Designing a minibinder against ribosome-binding factor A

The target is ribosome-binding factor A from Eggerthellaceae.

Target sequence: MKKTNRKVDEQAKVEISNILMFEVSDPRLQFVTITGCKVSFDRAYAEVFYTTTPDNYADAEIALGKAKGHIRSVMARNLDWKKAPELRFRLDETIDNAVRIENQIESERERFGYDSEESEEGEL

Starting binder sequence: QSARELFAEAMRVHNIVLAAYANIKRLMEGPGGASPETILANVRDMLRRYRLSRRLLKETIRRAEAQ

Predicted complex (target, then binder):
């Protein structure tokens, strides 16, 4: 990602988080966590990274798309910026990447014939 | 995956855990208060991701020690 102003990014992250918690009633958005924000220097747009619970990914994407105009309006009222940025919500890929890496690690153990005791506990 | 790369991934997961903690704290302390259901779902998700970061750190150590 391009460098941005960390103070502006953090301000946007906190504001969008508060809006999602307290100013939006769509139940699909109640489990969305904003994990990062990158606001362009001219504040024309912001990339807004989020995560959500495992069974809410598709619903959250749709709901954020429908809500972003409202979120932008509330931002404009609450921040002392000359304009509110256009919001571009992006799924934070960190968890999926980490799970993929963990699966690769487990696959390596199986290929090399490691005896393990994981069968005694099983997954939950 | 090198130990260095695994550690970087664990740190990125840890940052998500920190974001979840900040949100839970705000939900509990903020005006209006969040429902117990919302708090519980956020806590469960945070814990799952914390465990993931812990497992990646454990593997980081294994690979660093194995050279």
């Amino acid at each position: 990602m391009k460098k941005t102003n960390r103070k502006v990014d953090e301000q946007a992250k906190v504001e969008i988080s508060n809006i999602l918690m307290f100013e939006v009633s769509d139940p699909r958005l109640q489990f969305v966590t904003i994990t990062g924000c990158k606001v362009s220097f001219d504040r024309a747009y912001a990339e807004v990274f989020y995560t959500t619970t495992p069974d809410n990914y598709a619903d959250a994407e749709i709901a954020l798309g429908k809500a972003k105009g409202h979120i932008r309006s509330v931002m404009a009222r609450n921040l002392d910026w000359k304009k509110a940025p256009e919001l571009r919500f992006r799924l934070d890929e960190t968890i999926d990447n980490a799970v993929r890496i963990e699966n690769q690690i487990e696959s390596e153990r199986e290929r090399f014939g490691y005896d393990s005791e994981e069968s005694e506990e099983g997954e939950l | 995956q090198s130990a260095r790369e695994l550690f970087a991934e664990a740190m990125r997961v840890h940052n998500i855990v920190l974001a979840a903690y900040a949100n839970i704290k705000r939900l509990m302390e903020g005006p209006g208060g969040a429902s117990p259901e919302t708090i519980l779902a956020n806590v469960r998700d945070m814990l799952r991701r914390y465990r993931l970061s812990r497992r990646l750190l454990k593997e980081t150590i294994r690979r660093a020690e194995a050279q």

All structures and binding effects described here are computed predictions, not measurements.

Round 1. The binder replacements E9I/I16A are predicted to be strongly deleterious, so the starting design remains the running best. Binder E9, in helix 1, hydrogen-bonds to the backbone of target A98 and touches I101, while binder I16 rests against target T35, T94 and I95. The variant cannot be placed reliably on the target. An isoleucine side chain cannot hydrogen-bond and alanine fills little space, so either change could be responsible.

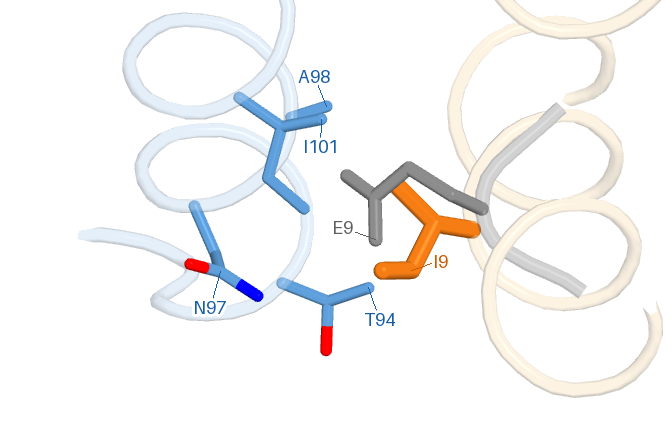
E9I near target T94, N97, A98 and I101, with the old side chain in gray, the new one in orange and target residues in blue. In every panel, a dashed line is a polar contact in that particular model; a bond that most other predictions lack is treated as absent in the text.

Round 2. L27K, in helix 1, is predicted to be beneficial. The leucine touches only target M21. Lysine keeps that contact, reaches target Q30 and F31, and hydrogen-bonds to both the side chain and backbone of Q30. It probably suits this site because its carbon chain can lie along nonpolar groups while its amino tip finds polar partners. Binder N23 also gains a hydrogen bond to target T33, and binder N42 meets target F31. L27K is carried forward.

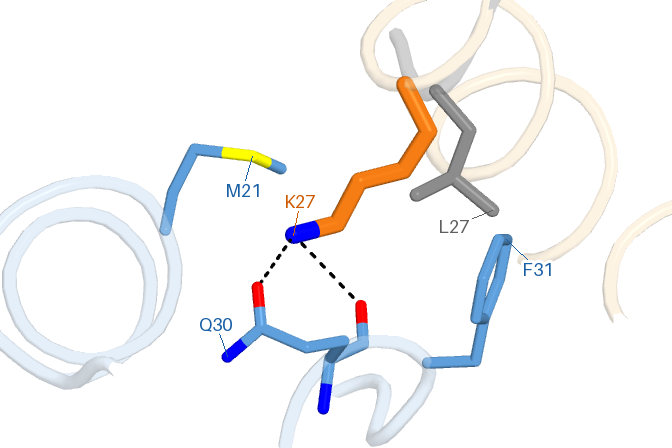
L27K beside target M21, Q30 and F31, with the old binder superimposed on the new pose.

Round 3. For D45N/L52I, in helix 2, the predicted effect is negative, and the pair is dropped. Binder position 45 touches target T53 with either side chain. Binder L52 lies against target A98 and E102, but isoleucine retains only A98, and binder L6 loses target I105. Poorer packing at position 52 is a plausible cause, though this round alone cannot separate the replacements.

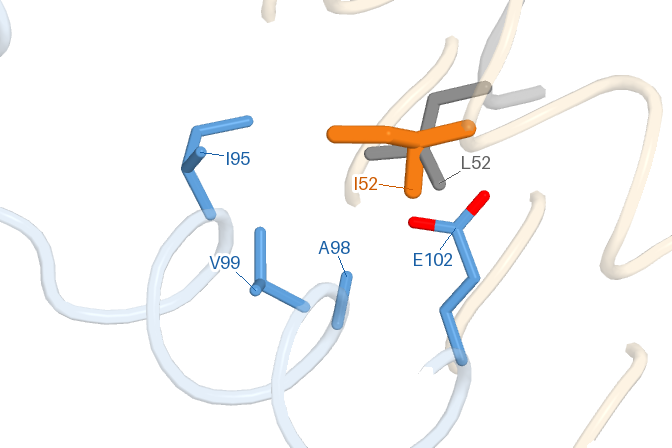
L52I with target I95, A98, V99 and E102.

Round 4. D45N/S53A is predicted to be neutral, and the running best is unchanged. Binder N45 still touches target T53, and binder position 53, also in helix 2, has no lasting contact as serine or alanine. Elsewhere, binder I16 gains target T35, while some packing on target I95 and hydrogen bonds to target T33 and the Q30 backbone are lost. The pair appears tolerated, although opposing effects could cancel.

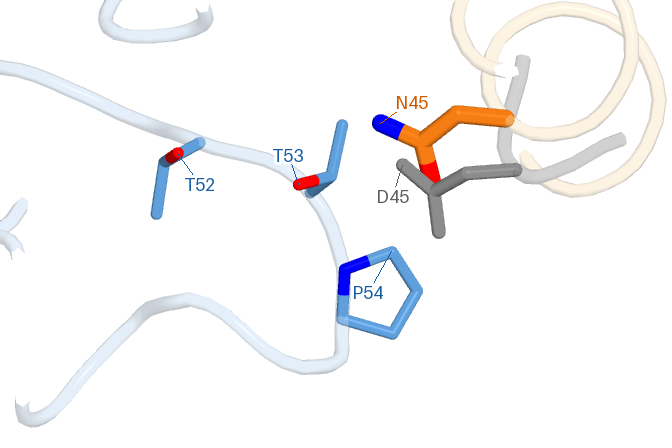
D45N with target T52, T53 and P54.

Round 5. V13R/A20H has a large negative predicted effect and is discarded. In helix 1, binder V13 makes a hydrophobic contact with target I95, and binder A20 just grazes target T33. With larger, polar residues at both positions, no dependable binding pose emerges. Crowding, or a charge placed against a nonpolar surface, might explain this.

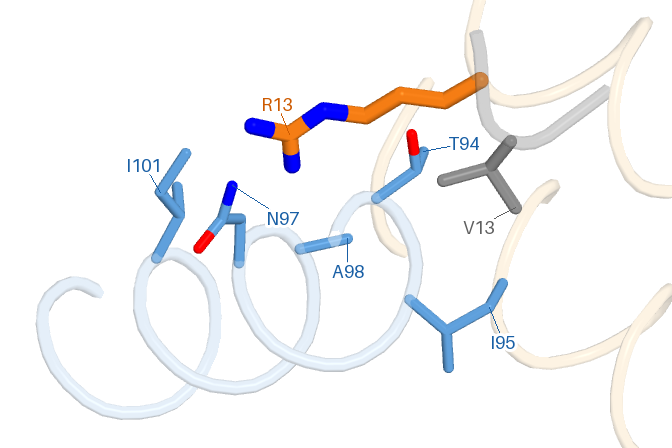
V13R near target T94, I95, A98 and I101, with the variant superimposed on the earlier design's pose.

Round 6. R49Q is predicted to be deleterious, so arginine stays. From helix 2, binder R49 hydrogen-bonds to target T51, Y57 and the backbone of T52, and leans on target I95. Glutamine keeps the I95 contact but makes none of these bonds, and other contacts shift. Polarity alone seems insufficient, perhaps because glutamine lacks the reach and the broad hydrogen-bonding tip of arginine.

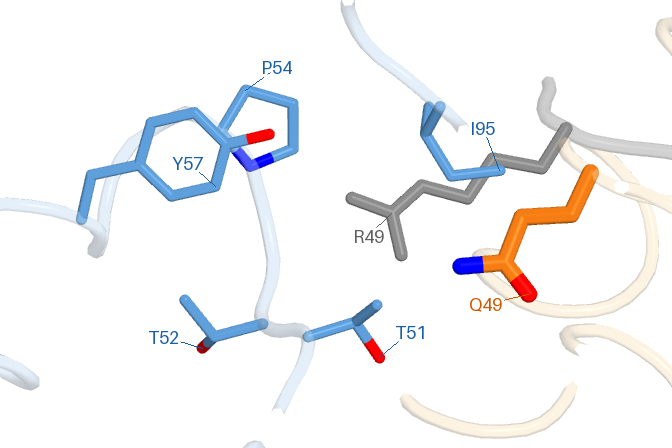
R49Q with target T51, T52, Y57 and I95.

Round 7. With R49F, the predicted effect is strongly negative, and the running best stands. Phenylalanine also meets target I95, but its ring cannot supply the hydrogen bonds to target T51, T52 and Y57. New contacts elsewhere, including binder R48 with target P54, come alongside losses at target F31 and T33. Hydrophobic bulk appears to be a poor substitute at this largely polar site.

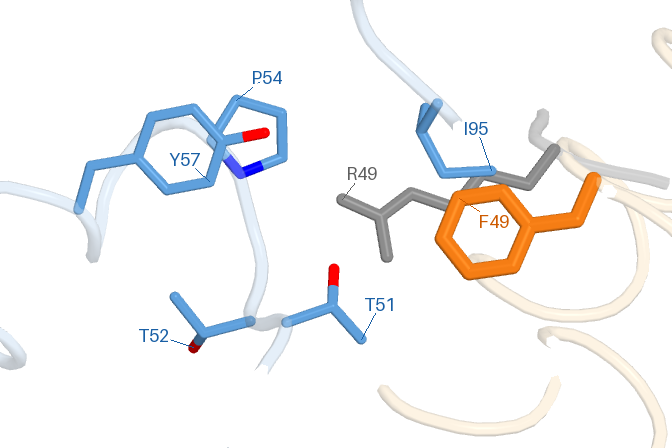
R49F with target T51, T52, Y57 and I95.

Round 8. R26V/R49Y is predicted to be strongly deleterious and is not kept. Binder position 26, in helix 1, touches target M21 and F22 before and after. Binder Y49 lies against target T51 and I95, yet its hydroxyl restores none of the arginine's hydrogen bonds. That loss is shared with glutamine and phenylalanine and is a likely cause, though R26V may contribute.

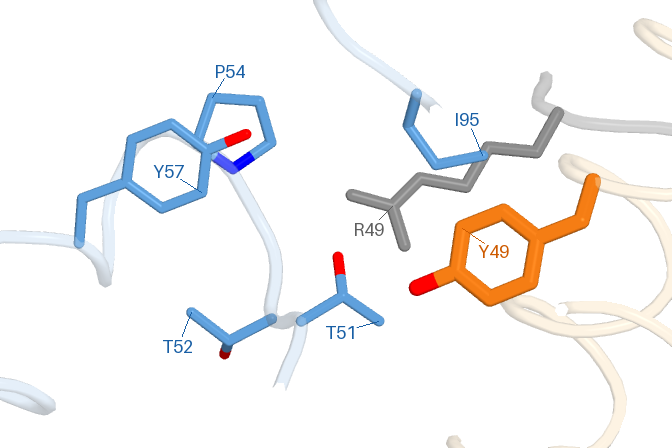
R49Y with target T51, T52, Y57 and I95.

Round 9. The predicted effect of I16L/R62K is large and negative, leaving the running best in place. Binder L16 keeps target T94 and I95 and adds T35. In helix 2, binder K62 remains a positive charge near target R109, as the arginine was. The contacts do not explain the decline, and they show that touching more residues need not improve a design.

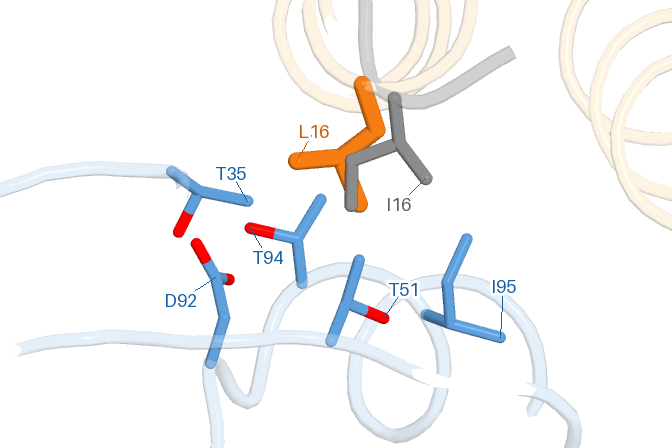
I16L with target T35, T94 and I95.

Round 10. L6V/D45A is predicted to be strongly deleterious and is set aside. Binder L6, early in helix 1, reaches target I105, whereas the shorter valine has no stable partner. Binder A45 still touches target T53 but has no polar group. Either loss may matter, and new contacts with target N97, E120 and L124 apparently do not compensate.

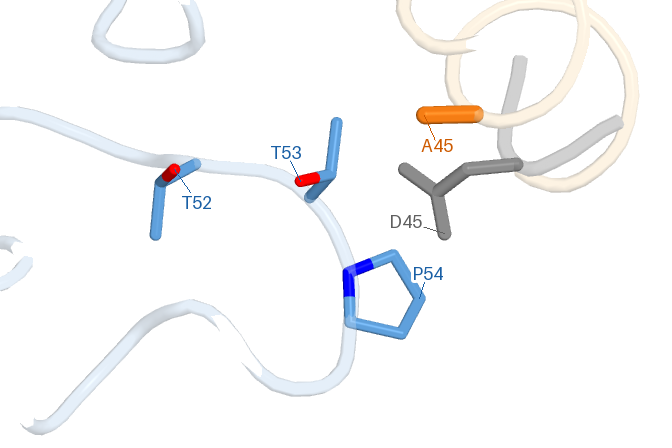
D45A with target T52, T53 and P54.

Round 11. R63T has a negative predicted effect, so arginine is retained. Near the end of helix 2, binder R63 forms a salt bridge with target E108. Threonine, short and uncharged, makes no persistent contact. The missing charge pair is the simplest explanation, although binder L6 also loses target I105 and binder K27 loses its bond to the target Q30 backbone.

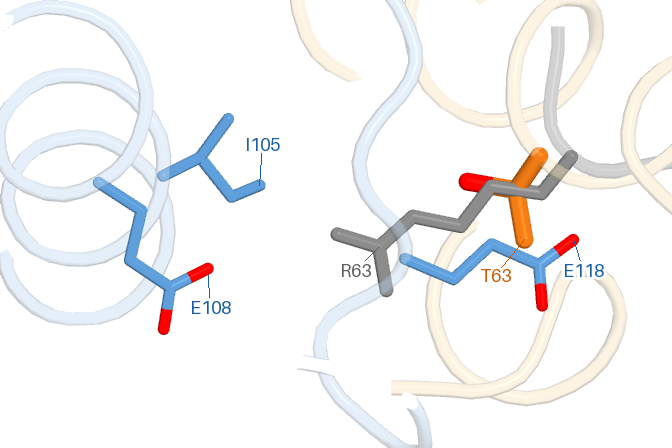
R63T with target I105, E108 and E118.

Round 12. L56A is predicted to be strongly deleterious and is dropped. Binder L56, in helix 2, only brushes target A98, I101, E102 and I105, yet the alanine variant has no reliable placement on the target. The leucine may fill space between these residues or support the binder's own helices. Light contact does not make a side chain dispensable.

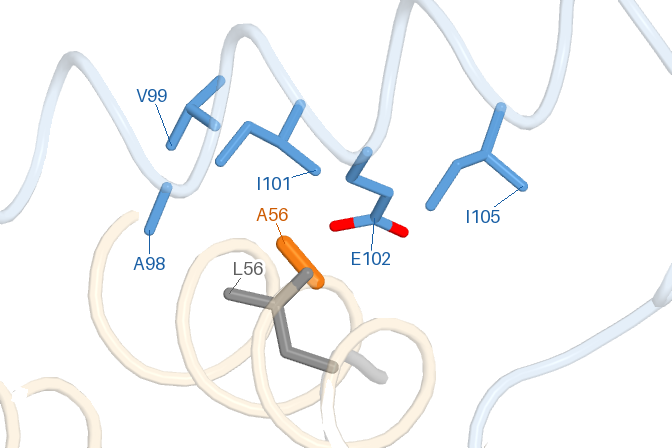
L56A with target A98, I101, E102 and I105.

Round 13. For A19Y/R62D, the predicted effect is strongly negative, and neither replacement is kept. Binder A19, in helix 1, lightly touches target T33, and binder R62 sits near the like charge of target R109. Aspartate might be expected to relieve that repulsion, but the variant yields no trustworthy pose. Tyrosine may be too bulky at position 19, though the two effects cannot be separated.

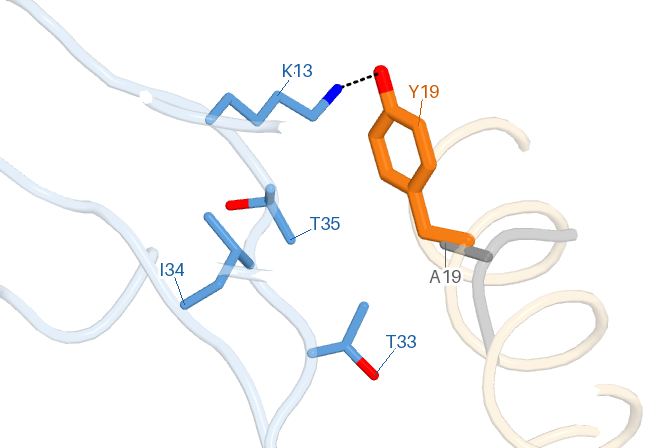
A19Y with target K13, T33, I34 and T35.

Round 14. T38V/D45N is predicted to be beneficial, and both replacements join L27K in the running best. Binder T38, in helix 2, touches target F31, while valine touches both F31 and Q30. Exchanging a hydroxyl for a methyl plausibly suits the aromatic ring. Binder N45 keeps target T53. Binder N42 trades its contact with target F31 for a hydrogen bond to the Q30 backbone, and binder P31 meets target F22, although the bond from binder N23 to target T33 is lost. Neutral round 4 hints that valine matters more, but neither replacement is tested alone.

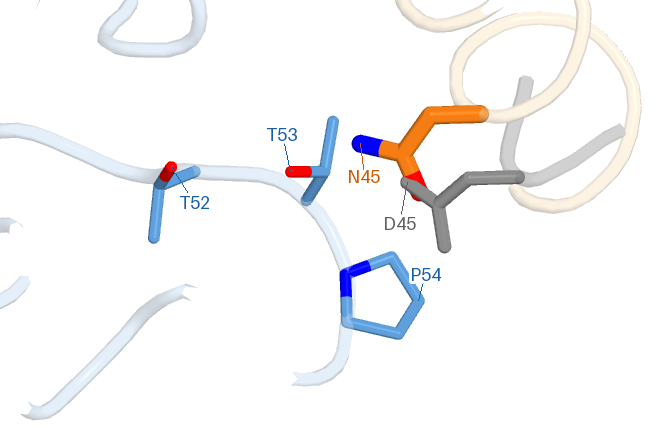
D45N beside target T52, T53 and P54.

Round 15. L52I by itself has a negative predicted effect, so leucine stays. Binder L52 sits firmly against target A98 and E102, whereas isoleucine only skims these and V99. Binder N42 also loses its bond to the target Q30 backbone. Since the two side chains are isomers, shape is the likely issue: isoleucine branches closer to the backbone. This supports the reading of round 3.

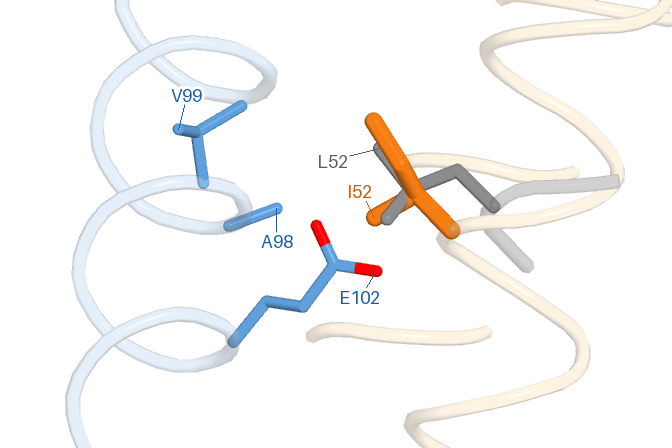
L52I with target A98, V99 and E102.

Round 16. N23D/K27I is predicted to be strongly deleterious and is discarded. Both binder positions still touch target M21, but isoleucine cannot make the lysine's hydrogen bond to target Q30, and the bond from binder N42 to that residue's backbone disappears too. This agrees with round 2 in suggesting that position 27 benefits from a polar tip. The new negative charge at position 23 may also carry a cost.

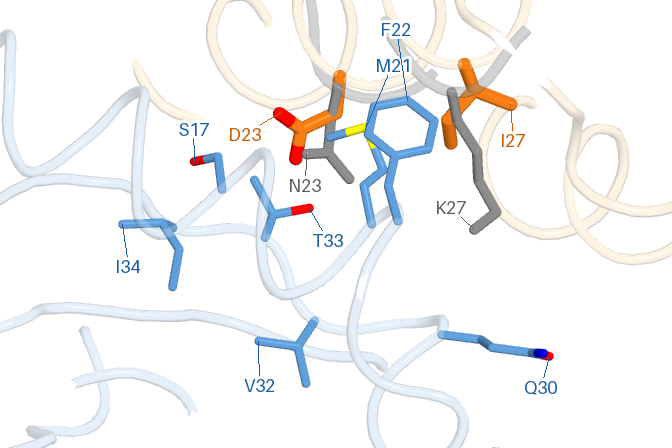
N23D/K27I with target S17, M21, F22, Q30 and T33.

Round 17. A20T/L52I has a large negative predicted effect, and the running best is unchanged. Binder T20 grazes target T33 as alanine does, while binder I52 keeps target A98 but loses E102. Contacts from binder V38, N42 and R49 to target F31, Q30 and T51, respectively, also disappear. The decline exceeds that of L52I alone, suggesting that the branched threonine adds a penalty of its own.

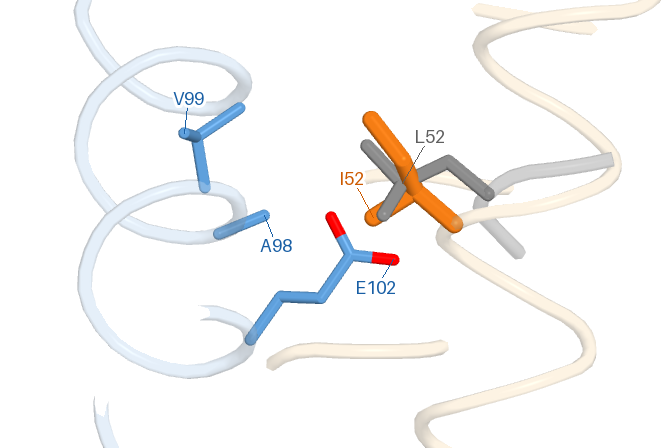
L52I beside target A98, V99 and E102.

The best design overall comes from round 14 and carries L27K/T38V/D45N. It is predicted to be far better than the starting design, and its interface is modelled with confidence.

Final binder sequence: QSARELFAEAMRVHNIVLAAYANIKRKMEGPGGASPEVILANVRNMLRRYRLSRRLLKETIRRAEAQ

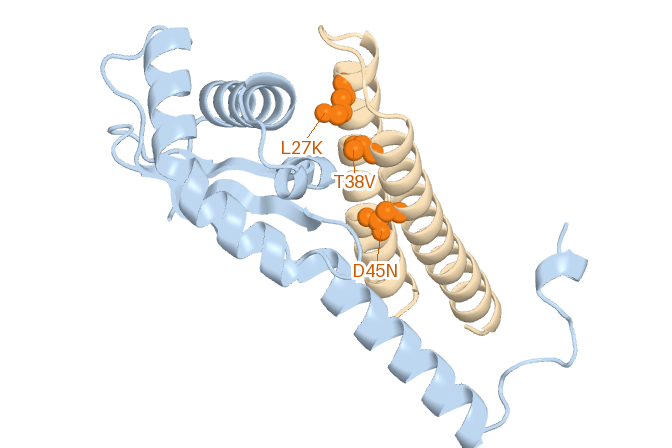
The final complex, with the target in pale blue, the binder in pale orange and the side chains of L27K/T38V/D45N as orange spheres.

Around target M21, Q30 and F31, the predictions favor a binder that combines nonpolar packing with hydrogen bonds. Lysine at binder position 27 supplies both, and valine at 38 is favored together with asparagine at 45. Arginine is preferred at binder position 49, where it bonds to target T51, T52 and Y57, and at 63, opposite target E108. Along the target helix from T94 to I105, the predictions favor leucine at binder positions 52 and 56. Paired replacements suggest, less directly, keeping binder L6, E9, V13 and I16, with small residues at 19 and 20.

The predictions argue against glutamine or aromatic rings at binder position 49, isoleucine at 52, and shortening the side chain at 56 or 63. Bulkier residues facing target T33, and replacements that give up hydrogen bonds to target Q30, are probably also best avoided.